# Editing a nanobody against prefoldin subunit 1

The target is prefoldin subunit 1 from Neoptera.

Target sequence: MAKPVDLELKKAFVELHQKMLETSEKIQIIDSQIDVLKRVMQHVDITQREISTFPPATKTYESVGRMFLLTNLSEVKNNLKIRESMLNTRTSELEKSKQHLEKNLKESEDNIREMVKQKKEQKAD

Starting nanobody, numbered sequentially rather than by an antibody scheme: QVQLVESGGGLVQAGGSLRLSCAASGSFGYYIDEGWYRQAPGKQRELVAAISITGRITYADSVKGRFTISRDNAKNTVYLQMNSLKPGDTAVYYCNLEAFTDDKIADYWGQGTQVTVSS

All structures and binding effects here are computed predictions, not laboratory measurements.

## 1. Positions 56 and 100

The first candidate changes the binder's arginine 56 to serine and phenylalanine 100 to tyrosine. The predicted effect is negative, so the starting design remains the incumbent, the best so far.

Arg56 forms salt bridges with target Glu109 and Asp110, while Phe100 rests against target Leu9, Lys10 and Phe13. The candidate cannot be placed reliably on the target. Losing arginine's charge is a plausible cause, though the edits are not separated.

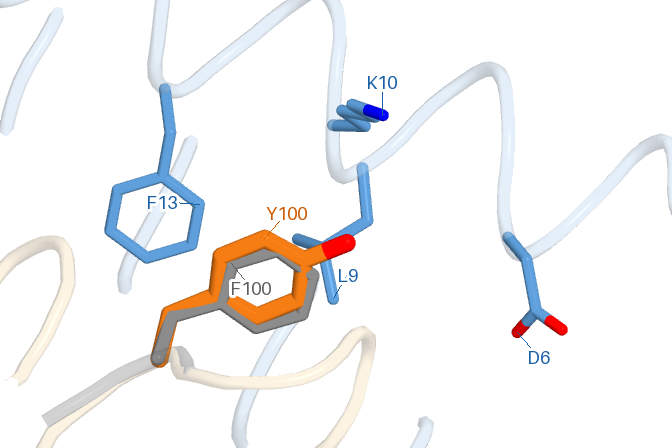
Phenylalanine 100 (old side chain, gray) to tyrosine (new, orange), with target Asp6, Leu9, Lys10 and Phe13 in blue. Only one of the repeated predictions is pictured each time, with dashes for its possible hydrogen bonds; the text follows the consensus of the predictions, so the two can differ.

## 2. Positions 33 and 105

Changing aspartate 33 to glutamate and isoleucine 105 to glutamate has a strongly negative predicted effect.

Asp33 pairs with target Arg113, and Ile105 lies against target Leu9, Val116, Lys119 and Lys120. No dependable complex emerges. The first edit preserves charge, but the second puts a carboxylate beside hydrophobic side chains, which may be costly despite the nearby lysines.

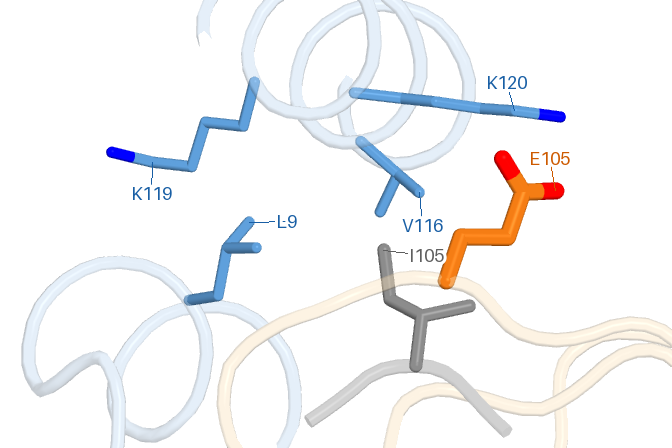
Isoleucine 105 to glutamate, beside target Leu9, Val116, Lys119 and Lys120.

## 3. Positions 52, 56 and 98

This candidate combines serine 52 to isoleucine, arginine 56 to proline and glutamate 98 to phenylalanine. The prediction is sharply negative.

Ser52 hydrogen-bonds to target Glu109, Arg56 engages the target's acidic pair, and Glu98 forms a salt bridge with target Lys120. None of the new side chains can make those interactions, perhaps explaining why the candidate finds no convincing placement.

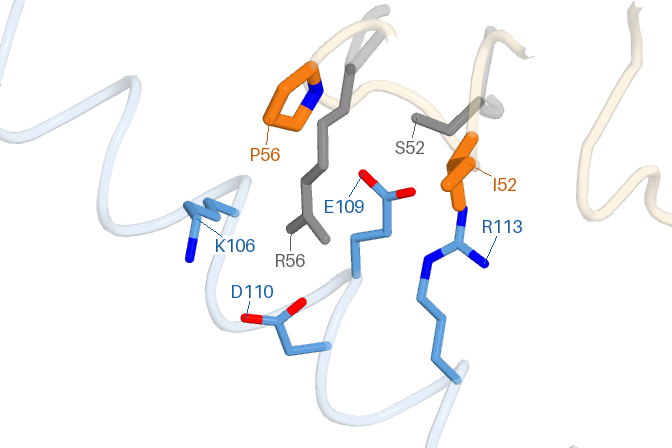
Arginine 56 to proline and serine 52 to isoleucine, overlaid on the incumbent's pose near target Lys106, Glu109, Asp110 and Arg113.

## 4. Positions 30 and 32

With tyrosine 30 to tryptophan and isoleucine 32 to tyrosine, the predicted effect is strongly negative.

Both CDR1 residues touch target Phe13, with Tyr30 also reaching target His17 and Ile32 target Val116. Larger side chains might crowd this surface, but the new complex is too uncertain to tell.

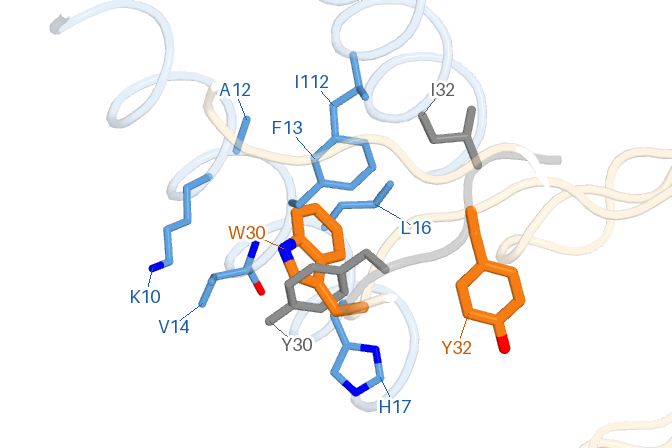
Tyrosine 30 to tryptophan and isoleucine 32 to tyrosine, overlaid on the incumbent's pose near target Phe13, Leu16 and His17.

## 5. Positions 54 and 58

Next come threonine 54 to isoleucine and threonine 58 to lysine, both in CDR2. The predicted effect is positive, and this candidate becomes the incumbent.

Thr54 sits against target Leu16, Met20 and Leu105 and hydrogen-bonds to target Glu109. Ile54 keeps these neighbors, bonding to Glu109 through its backbone. Isoleucine probably suits this largely hydrophobic patch better. Position 58 has no lasting target contact before or after, but may still contribute.

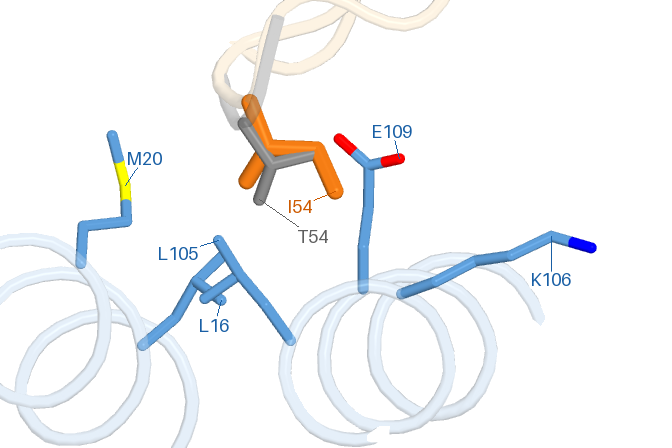
Threonine 54 to isoleucine, among target Leu16, Met20, Leu105 and Glu109.

## 6. Positions 104 and 105

Editing lysine 104 to glutamate and isoleucine 105 to valine is predicted to be roughly neutral, so the incumbent stays.

Lys104 has no persistent partner on the target, whereas Glu104 forms salt bridges with target Lys3 and Lys123. The smaller Val105 keeps target Val116 but loses Leu9 and Lys119. The gain and loss may cancel.

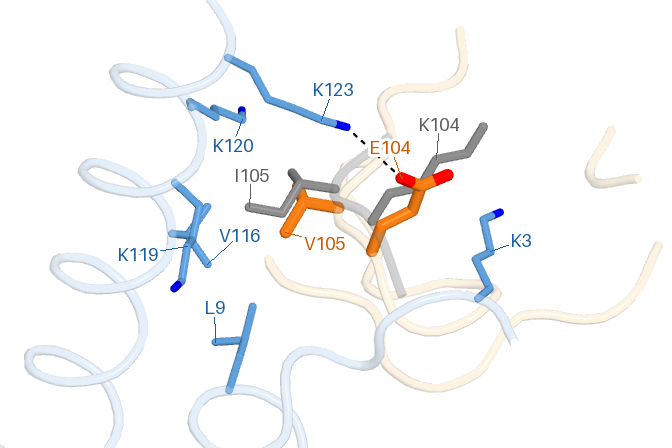
Isoleucine 105 to valine and lysine 104 to glutamate, with target Lys3, Leu9, Val116, Lys119 and Lys123.

## 7. Positions 33, 52 and 57

Aspartate 33 to glutamate, serine 52 to glutamine and isoleucine 57 to threonine together have a positive predicted effect. All three carry forward.

Glu33 preserves the salt bridge to target Arg113, and Gln52 trades serine's hydrogen bond with target Glu109 for packing against Arg113. Position 57 still makes no regular contact. Nearby, the backbones of binder Ile32 and Ile53 gain hydrogen bonds to Arg113 and Glu109 respectively, while Ile54 loses its own. Ile53 also shifts from target Met20 to Leu16. The benefit may come from this broader resettling.

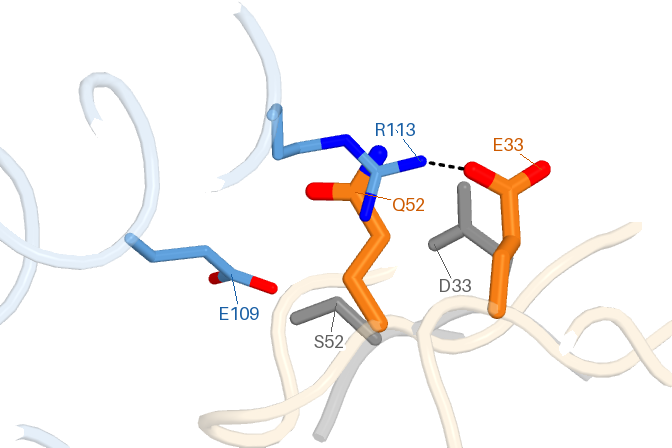
Serine 52 to glutamine and aspartate 33 to glutamate, with target Glu109 and Arg113.

## 8. Positions 56 and 107

For arginine 56 to isoleucine plus aspartate 107 to tyrosine, the prediction is heavily negative.

Isoleucine cannot replace the salt bridges to target Glu109 and Asp110, and no reliable binding arrangement appears. Asp107 only grazes target Lys120, so the arginine's loss is the likelier cause.

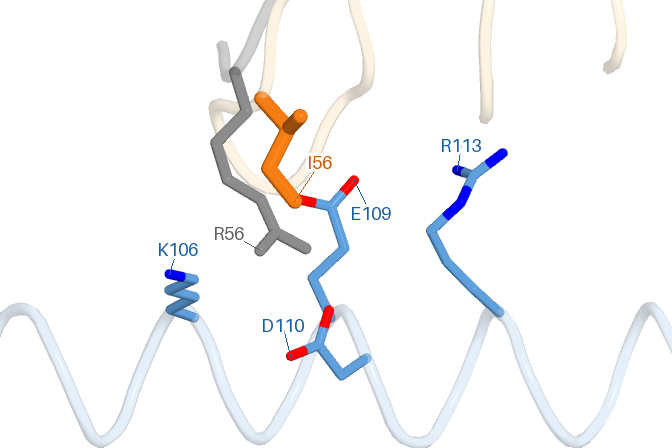
Arginine 56 to isoleucine, overlaid on the incumbent's pose near target Lys106, Glu109 and Asp110.

## 9. Positions 52 and 54

Glutamine 52 to serine and isoleucine 54 to threonine restore two starting residues. The predicted effect is strongly negative.

Both now hydrogen-bond to target Glu109, but position 52 leaves target Arg113, and binder positions 53 and 54 lose target Leu16. Packing appears to be worth more here than the recovered hydrogen bonds.

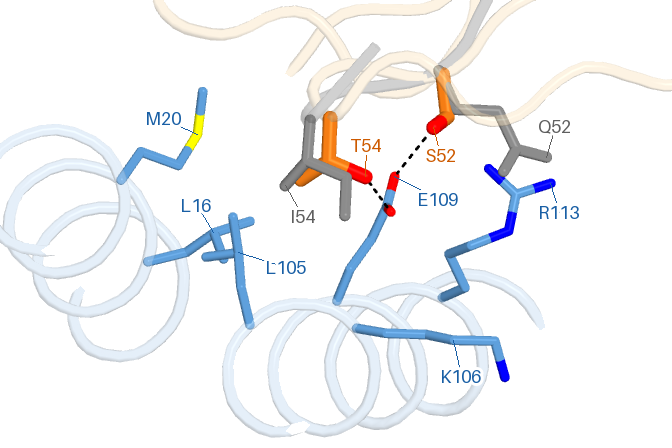
Isoleucine 54 to threonine and glutamine 52 to serine, with target Leu16, Met20, Glu109 and Arg113.

## 10. Positions 52, 56 and 100

This candidate takes glutamine 52 to arginine, arginine 56 to threonine and phenylalanine 100 to tyrosine. A large negative effect is predicted.

Arg52 pairs with target Asp110 but sits near the positive charges of target Lys106 and Arg113. Thr56 loses the salt bridges and only brushes target Glu109, while Tyr100 retains phenylalanine's packing. An arginine at 52 apparently cannot stand in for the one at 56.

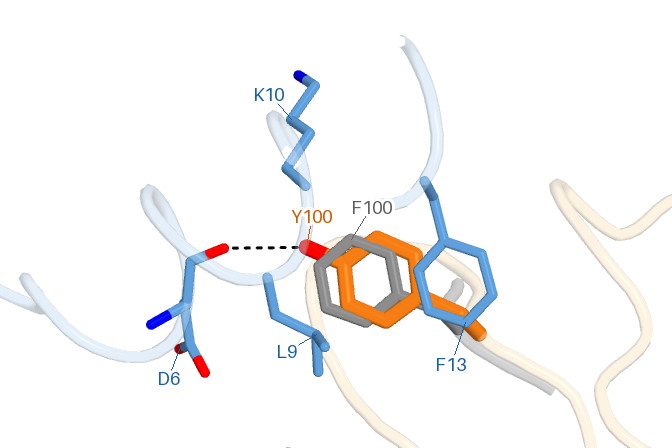
Phenylalanine 100 to tyrosine, beside target Asp6, Leu9, Lys10 and Phe13.

## 11. Positions 30 and 103

Changing tyrosine 30 to tryptophan and aspartate 103 to tyrosine gives a sharply negative prediction.

Tyr30 contacts target Phe13 and His17, while Asp103 touches target Val5 and pairs with Lys10. The candidate's placement is unresolved. Added bulk, the lost charge or both could be responsible.

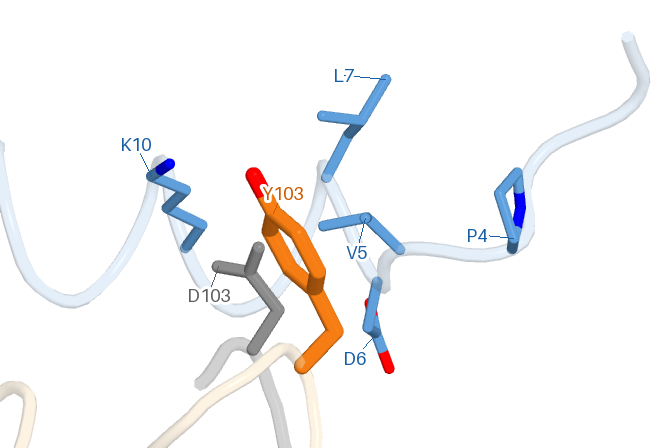
Aspartate 103 to tyrosine, overlaid on the incumbent's pose near target Val5, Asp6 and Lys10.

## 12. Positions 30 and 53

Here the edits are tyrosine 30 to threonine and isoleucine 53 to histidine. Their predicted effect is strongly negative.

Threonine removes the ring that meets target Phe13 and His17. Histidine brings polarity where Ile53 nestles against target Phe13, Leu16 and Glu109. Either could disrupt packing, though there is no trustworthy structure to check.

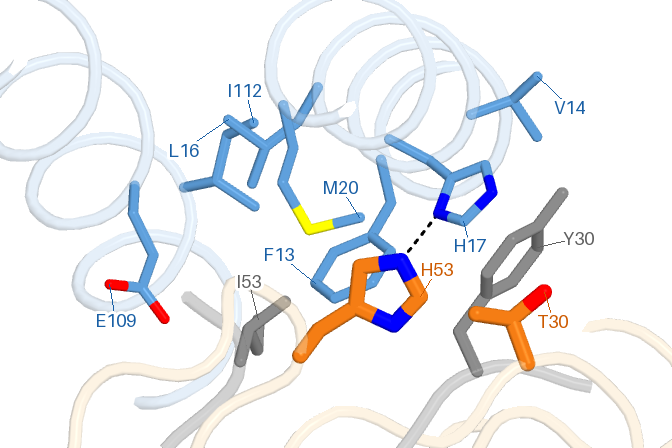
Isoleucine 53 to histidine and tyrosine 30 to threonine, with target Phe13, Leu16, His17 and Glu109.

## 13. Positions 99 and 100

Alanine 99 to valine accompanies phenylalanine 100 to tyrosine in CDR3. The predicted effect is positive, making this the incumbent.

Tyr100 keeps target Leu9, Lys10 and Phe13, and adds contact with Lys119 and a hydrogen bond to Asp6. Binder Asp103 gains a backbone hydrogen bond to Lys119, although it also approaches the like-charged Asp6. Position 99 has no sustained target contact either way, but valine might shape the loop. Candidates 1 and 10 also carry Tyr100, and losing Arg56 may mask any benefit there.

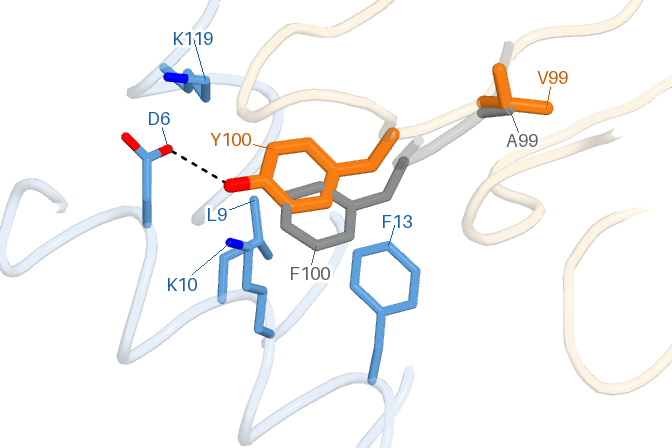
Phenylalanine 100 to tyrosine and alanine 99 to valine, with target Asp6, Leu9, Lys10, Phe13 and Lys119.

## 14. Positions 52 and 56

Glutamine 52 to glycine with arginine 56 to threonine has a large negative predicted effect.

Gly52 gives up packing against target Arg113, and Thr56 offers a hydrogen bond to target Glu109 in place of salt bridges. Binder Ile32 and Tyr100 also lose their hydrogen bonds, suggesting that the disturbance spreads beyond CDR2.

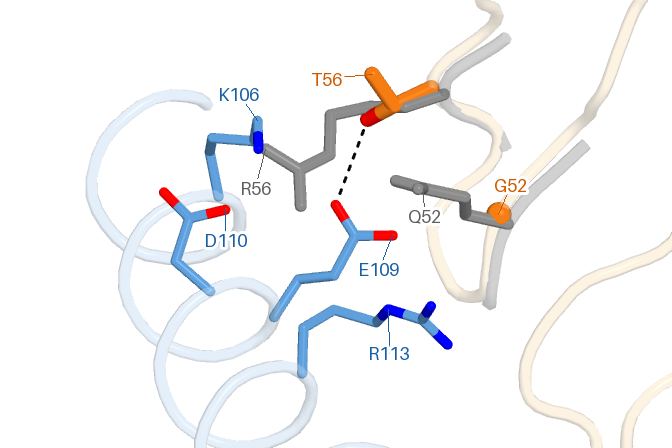
Arginine 56 to threonine and glutamine 52 to glycine, with target Lys106, Glu109, Asp110 and Arg113.

## 15. Positions 30 and 105

For tyrosine 30 to valine and isoleucine 105 to leucine, the prediction is strongly negative.

Tyr30 leans on target Phe13, and Ile105 on target Val116, Lys119 and Lys120. The candidate has no well-defined complex, so contacts cannot show whether the missing ring or leucine's different branching matters more.

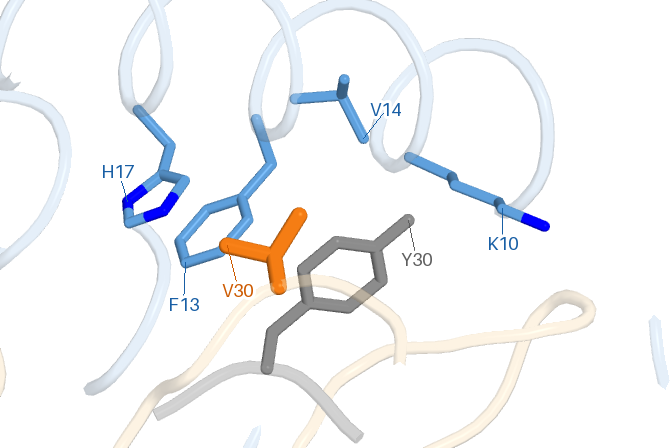
Tyrosine 30 to valine, near target Lys10, Phe13, Val14 and His17.

## What this target wants

Candidate 13 is the best overall, combining its edits with those of candidates 5 and 7. It is predicted to be far better than the start, with moderate confidence in its interface.

Final sequence: QVQLVESGGGLVQAGGSLRLSCAASGSFGYYIEEGWYRQAPGKQRELVAAIQIIGRTKYADSVKGRFTISRDNAKNTVYLQMNSLKPGDTAVYYCNLEVYTDDKIADYWGQGTQVTVSS

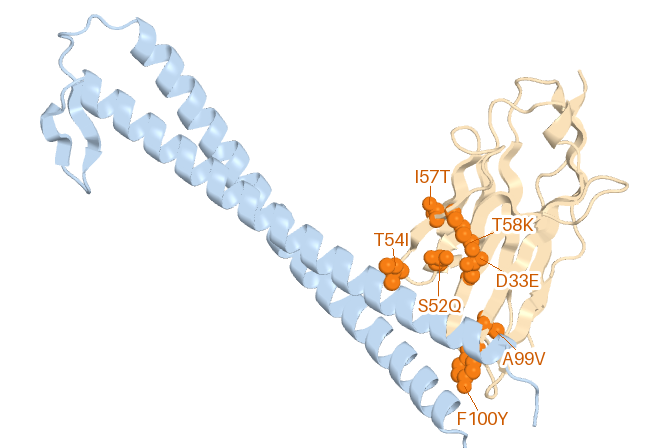
The final complex, with the target pale blue, the binder pale orange and side chains that differ from the start as orange spheres.

The predictions favor hydrophobic packing along the target's helices: binder Ile53 and Ile54 at the patch around target Leu16, Ile32 and Ile105 against target Val116, and aromatic rings at 30 and 100 against target Phe13. Tyrosine at 100 can also bond to target Asp6.

Around that packing, they favor complementary charges. Binder Arg56 meets target Glu109 and Asp110, while acidic residues at 33, 98 and 103 meet target Arg113, Lys120 and Lys10 respectively. Glutamine at 52 adds packing against Arg113.

The predictions discourage replacing Arg56 or Tyr30, since every candidate that does so fares worse, although always alongside other edits. With the same caveat, they disfavor shrinking Gln52 or putting polar or charged side chains at binder positions 53, 54 and 105.